Q: What is the target?

A: A KTSC domain-containing protein from Sphingomonadales, possibly just one domain of it. The binder is a nanobody. All structures and binding effects here are computed, not measured.

Q: Here is the target sequence: MRAAKLNSSAIARILYDDEARTLSIWFHGSGRYVYFDVPREVFDSLRDAPSAGLYFRDKVKGRYRCISDPDRKRFRPADAA

And the starting nanobody: QVQLQESGGGLVQAGGSLRLSCAASGHTSSIYIYGWFRQAPGKEREFVGAINVKLGTTSYADSVKDRFTISRDNAKNTVYLEMNNLKPEDTAVYYCAADLNSYDDDDDDGDKFYWGQGTQVTVSS

Predicted complex (target, then binder):
Amino acid sequence: MRAAKLNSSAIARILYDDEARTLSIWFHGSGRYVYFDVPREVFDSLRDAPSAGLYFRDKVKGRYRCISDPDRKRFRPADAA
Amino acid sequence: QVQLQESGGGLVQAGGSLRLSCAASGHTSSIYIYGWFRQAPGKEREFVGAINVKLGTTSYADSVKDRFTISRDNAKNTVYLEMNNLKPEDTAVYYCAADLNSYDDDDDDGDKFYWGQGTQVTVSS
């Protein structure tokens, strides 16, 4: 697993699973989205982009199948556990 | 700790149907997303489809859309992959995976996907 916190108005965190080839993105104010069949280079580029929001819009959005997980946010306390 | 066990693989003729099962045990209440993946010889593992078991929403790879259906039985902690109109290019080992939804801090590297052992599906012409 590879993780990064981003200094972005749109994206709080990203996580890449090399074995599954999945990219998880936590957007500010919404939950996690999991993108499938994503090359590791896309994670690296999103992490290093001058604008992660623009990179996502131009290179990720609509290019990979995804599923949303809106009930879990990255910074929520573990209050139910 | 989550364990996943796939079943239902086998040999089927092109145009046929098959249903795979993925039974989960252990801390299954932490699973929000199950995924189906497949790997053919000499190829990278590829996404087939996924389900959010709390919402019932699904997502499918374009190559299997309208032919494959994912469903769930939450009482049995089991997810199914119904495969219809099978083609020789669907031949692969099919894996079930579970993605735990527990990312509540940024330095926890204990979270990971849990994988089944895989089940072979062979589609003959």

Where do they meet?

A: On the target's strands and neighboring loops, where hydrophobic Phe36 and Ile67 lie among charged residues such as Arg32, Arg65 and Asp69. The nanobody uses its framework and all three CDR loops. Numbering is sequential along each chain, not by an antibody scheme.

Q: Each step is compared with the incumbent, the best design so far. Binder Ile33, in CDR1, rests against target Ile67 and Asp69. With Ile33Leu, would binding suffer?

A: Yes, it is predicted to suffer. Leucine keeps Ile67 but loses Asp69, and a new salt bridge from binder Lys54 to target Asp71 does not compensate. Isoleucine's branching may fit better here.

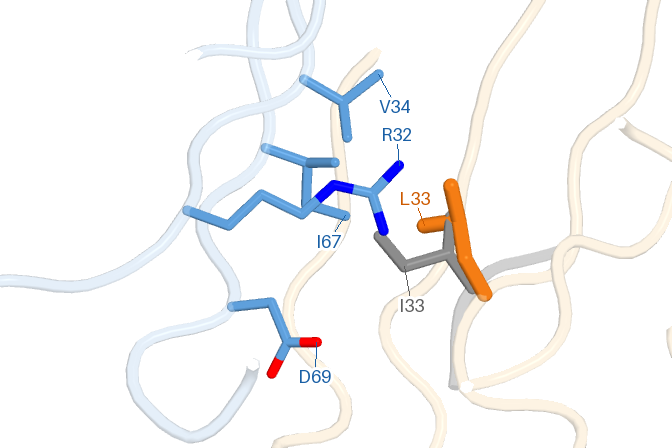
Ile33Leu near target Ile67 and Asp69, with the old side chain gray, the new one orange and target residues blue. Dashes in these pictures mark polar contacts in a single prediction; the text goes by what most predictions agree on, which may be fewer bonds.

Q: Binder Lys112, in CDR3, grazes target Met1. How does Lys112Arg compare?

A: It probably matches the incumbent, which stays. Arginine keeps the charge and the same faint contact, so little seems to change.

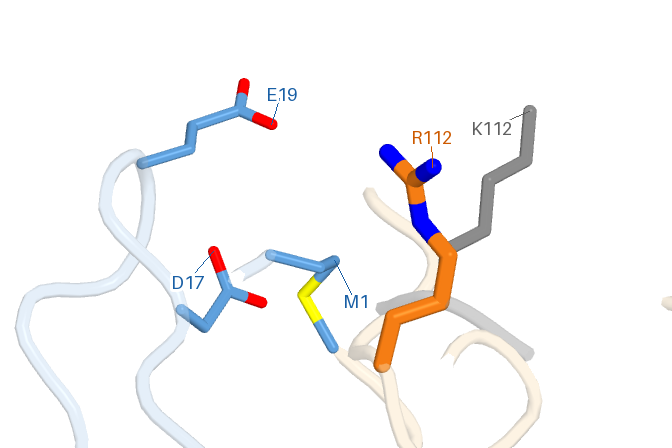
Lys112Arg with target Met1, Asp17 and Glu19.

Q: Binder Ala50 sits against target Phe36, Ser59 hydrogen-bonds to the target's Cys66 backbone, and Asn101 touches target Arg72. Tighter or looser after Ala50Phe/Ser59Arg/Asn101Gln?

A: Much looser, by prediction, with no reliable bound arrangement. Bulkier side chains may crowd the CDR2 contact, but no single replacement can be blamed.

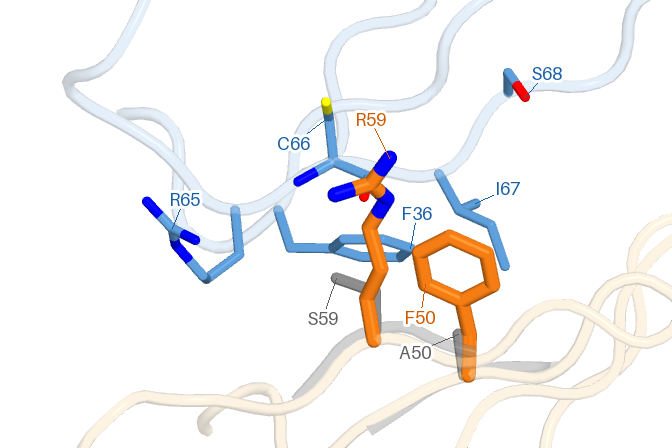
Ser59Arg and Ala50Phe laid onto the earlier pose, near target Phe36, Cys66 and Ile67.

Q: Take binder Ser59 and Asn101 again, with those same contacts, plus Asp104, which skims target Arg74 and Arg76. Which way does Ser59Tyr/Asn101Arg/Asp104Trp shift affinity?

A: Predicted affinity drops sharply, and the placement is again uncertain. Both triple variants enlarge Ser59, perhaps disrupting its backbone hydrogen bond, but both also change Asn101, so the cause stays open.

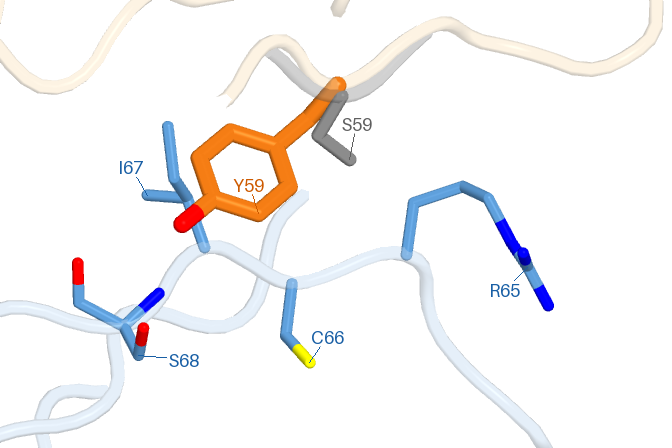
Ser59Tyr laid onto the earlier pose, near target Arg65, Cys66 and Ile67.

Q: Binder Ser102, in CDR3, hardly reaches target Arg72. How does Ser102Trp change binding?

A: It leaves predicted binding about as is and is not kept. Tryptophan lies against target Phe75, Arg76 and Pro77, and binder Tyr103 reaches target Arg13. Why these additions bring no gain is unclear.

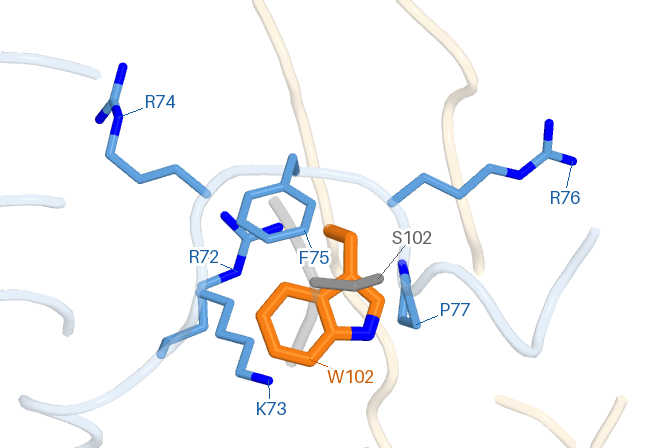
Ser102Trp with target Arg72, Phe75, Arg76 and Pro77.

Q: Binder Asn52, in CDR2, hydrogen-bonds to the backbone of target Ser68. In which direction does Asn52Leu push binding?

A: Steeply downward in the prediction. Leucine meets target Ile67 and Asp69 without that hydrogen bond, and the nanobody shifts position. In these surroundings, a hydrophobic branch may be hard to accommodate.

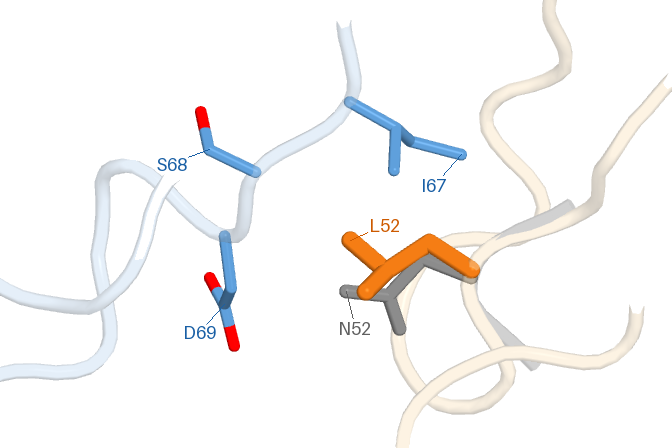
Asn52Leu with target Ile67, Ser68 and Asp69.

Q: Binder Asp106, in CDR3, forms a salt bridge with target Arg13. Would binding suffer with Asp106Val?

A: No, it is expected to hold steady, so the incumbent stays. Valine nestles against target Lys5 and Arg74, and a backbone hydrogen bond links it to Arg13. These may offset the lost charge pair.

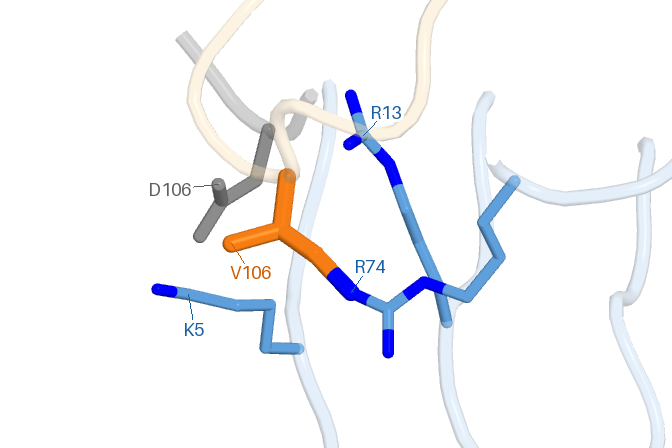
Asp106Val with target Lys5, Arg13 and Arg74.

Q: How does Ala50Leu alone fare, where the binder's alanine meets target Phe36?

A: It probably falls far short of the incumbent, and no dependable pose emerges. Along with the earlier variant containing Phe50, this suggests room for only a small side chain.

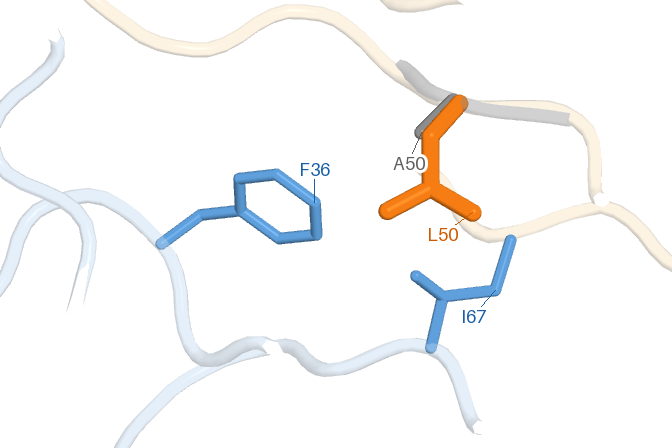
Ala50Leu laid onto the earlier pose, near target Phe36 and Ile67.

Q: Binder Phe113, in CDR3, only brushes target Asp17 and Thr22. Tighter or looser after Phe113Trp?

A: Tighter, as modelled, and this becomes the incumbent. Tryptophan settles against target Asp17, Ala20, Thr22 and Phe36 and hydrogen-bonds to Thr22. Its larger ring likely fills spare room while offering an NH that phenylalanine lacks. Elsewhere, binder Asn52 gains a hydrogen bond to target Asp69, and binder Lys54 pairs with target Asp71.

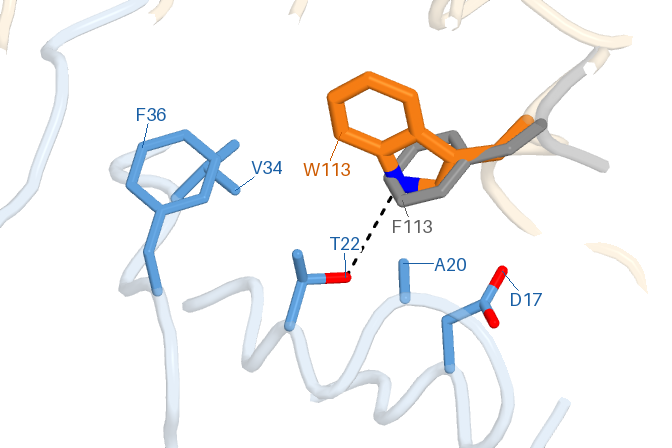
Phe113Trp with target Asp17, Ala20, Thr22 and Phe36.

Q: Binder Asn52 now touches target Ile67 and hydrogen-bonds to Asp69 and the Ser68 backbone. Which way does Asn52Phe move affinity?

A: Affinity likely drops a long way. The ring contacts target Ile67, Asp69 and Pro70 but makes neither hydrogen bond, and may be too bulky for this spot.

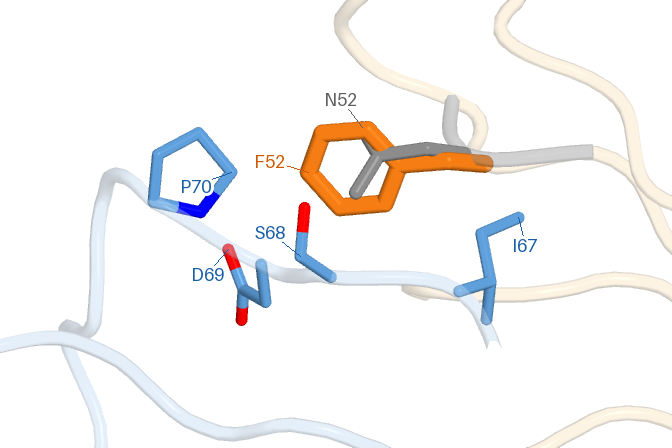
Asn52Phe with target Ile67, Ser68, Asp69 and Pro70.

Q: Binder Gly110, in CDR3, has no lasting contact with the target. What does Gly110Ser do?

A: Predicted binding barely changes, and glycine stays. Serine finds no partner either. Elsewhere, binder Ile33 regains target Asp69, while binder Glu44 loses its salt bridge to target Arg21.

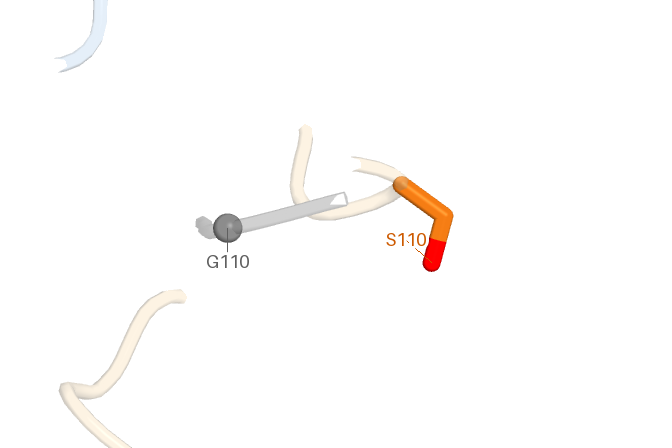
Gly110Ser, with the old binder laid onto the new pose and no target residue close enough to draw.

Q: Binder Asn52 still has its contacts with target Ile67, Ser68 and Asp69. In which direction does Asn52Ser push binding?

A: Nowhere much, by prediction, so asparagine remains. Serine keeps only Ile67, while binder Tyr32 picks up target Asp69. The hydrogen bonds therefore look dispensable, and fit may explain the leucine and phenylalanine results better.

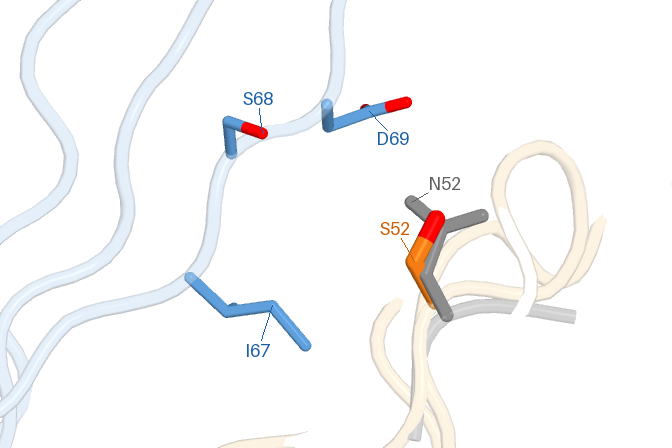
Asn52Ser with target Ile67, Ser68 and Asp69.

Q: Binder Asp111, in CDR3, lies against target Leu15, Trp26 and Arg32, with salt bridges to Arg32 and Arg72. Would binding suffer with Asp111Phe?

A: No, it is predicted to improve, and the replacement joins Trp113 in the incumbent. Phenylalanine gives up the salt bridges and rests on target Trp26 and Arg32. An aromatic ring plausibly suits their flat surfaces better than a carboxylate, which is costly to strip of water. Binder Asn52 also loses its hydrogen bond to target Asp69.

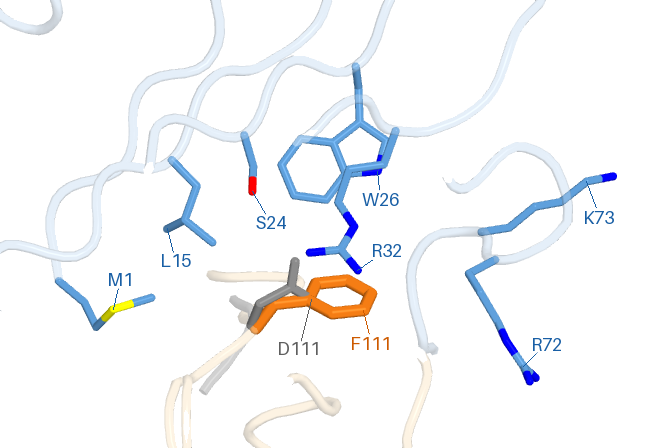
Asp111Phe with target Leu15, Trp26, Arg32 and Arg72.

Q: That leaves binder Asn52 bonded to the target's Ser68 backbone. How does Asn52Leu compare in this background?

A: It probably underperforms the incumbent, though by less than before. Leucine touches target Ile67, and binder Tyr32 gains a hydrogen bond to the target's Asp69 backbone. The milder penalty suggests that leucine's fit depends on the rest of the binder.

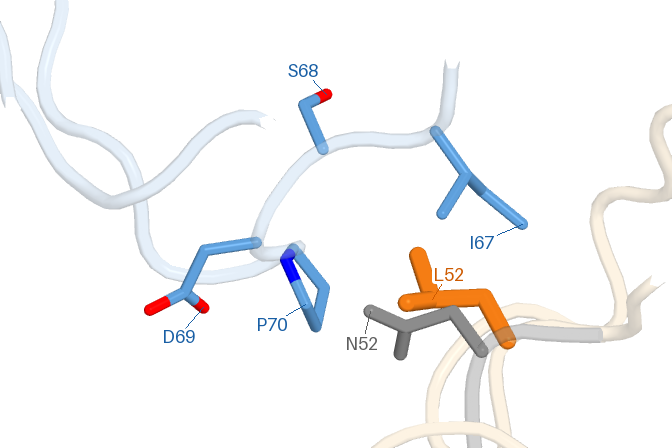
Asn52Leu with target Ile67, Ser68, Asp69 and Pro70.

Q: Binder Thr57, in CDR2, is at the edge of contact with target Ile67. Tighter or looser after Thr57Val?

A: Neither, really, in the model, and threonine stays. The similarly shaped valine is just as peripheral, although binder Ser59 now touches target Ile67.

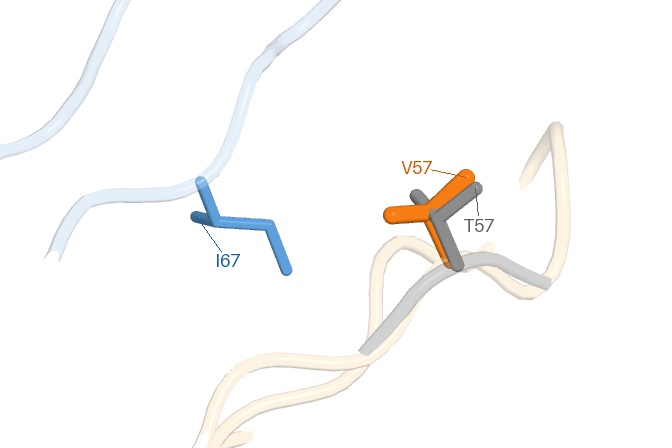
Thr57Val beside target Ile67.

Q: Binder Tyr32 leans on target Arg72, Asn52 bonds to the target's Ser68 backbone, and Asp109 forms a salt bridge with target Arg74. Which way does Tyr32Val/Asn52Leu/Asp109Tyr shift affinity?

A: Upward; affinity likely rises, and all three enter the incumbent. Val32 meets target Asp69, Leu52 meets Ile67 and Asp69, and Tyr109 has no stable partner. Binder Tyr103 also reaches target Pro77. Since leucine alone is unfavorable, its companions apparently matter. A smaller residue 32 may help it settle beside Asp69, but neither companion is tested separately.

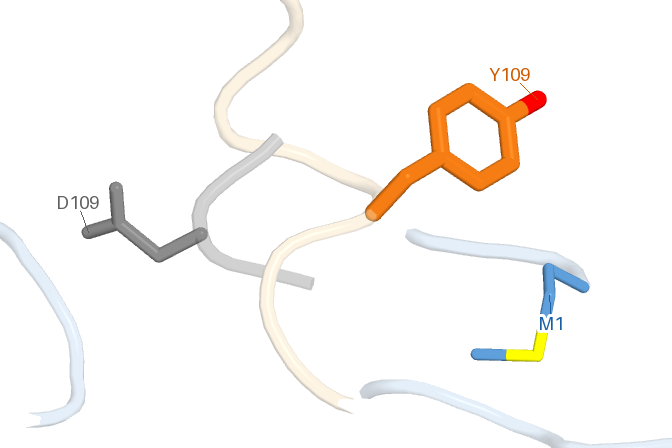
Asp109Tyr near target Met1, with the old binder laid onto the new pose.

Q: Binder Val32 touches target Asp69, while Tyr109 and Gly110 make no persistent contact. How does Val32Ala/Tyr109Glu/Gly110Met change binding?

A: It erodes predicted binding. Alanine only grazes target Arg32 and Asp69, and neither Glu109 nor Met110 engages the target. Binder Phe111 trades target Arg32 for Leu15. Thinner packing at position 32 or an altered CDR3 shape could be responsible.

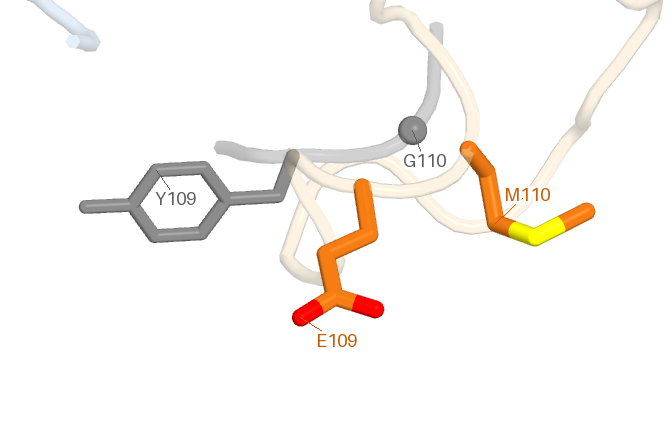
Tyr109Glu and Gly110Met, with the old binder laid onto the new pose and no target residue close enough to draw.

Q: Which design is best overall?

A: The one carrying Tyr32Val/Asn52Leu/Asp109Tyr/Asp111Phe/Phe113Trp. It is predicted to bind far better than the start, with a confidently modelled interface.

Its sequence is: QVQLQESGGGLVQAGGSLRLSCAASGHTSSIVIYGWFRQAPGKEREFVGAILVKLGTTSYADSVKDRFTISRDNAKNTVYLEMNNLKPEDTAVYYCAADLNSYDDDDDYGFKWYWGQGTQVTVSS

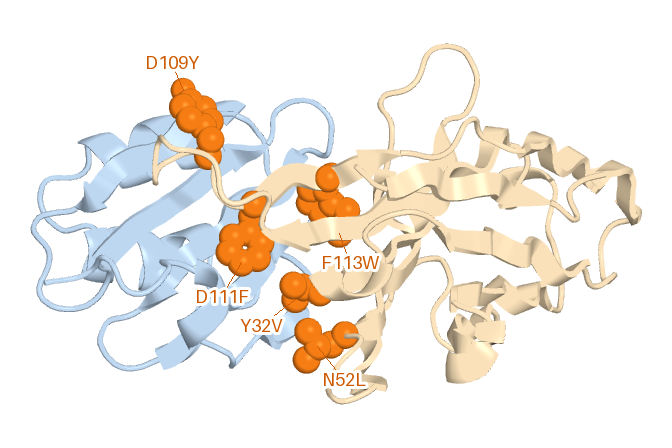
The final complex, with the target pale blue, the binder pale orange and side chains that differ from the start as orange spheres.

Q: What does this target want from a binder?

A: The predictions favor well-placed aromatics in CDR3: tryptophan at 113, covering target Ala20 and Phe36 and hydrogen-bonding to Thr22, and phenylalanine at 111, against target Trp26, Arg32 and Phe75.

Binder Phe37, Phe47 and a small Ala50 surround target Phe36, while Trp115 engages target Glu19 and Ser59 bonds to the target's Cys66 backbone. Salt bridges join binder Glu44, Arg45, Lys54, Asp62, Asp99 and Asp108 to target Arg21, Glu19, Asp71, Arg65, Arg32 and Arg13, respectively, though their individual worth is untested.

At binder position 52, the predictions favor asparagine or serine when it is changed alone, and leucine only in the combination with Val32 and Tyr109. They argue against bulk at 50, phenylalanine at 52 and leucine at 33, and show little to gain from conservative replacements at the fringe, such as 57 and 112.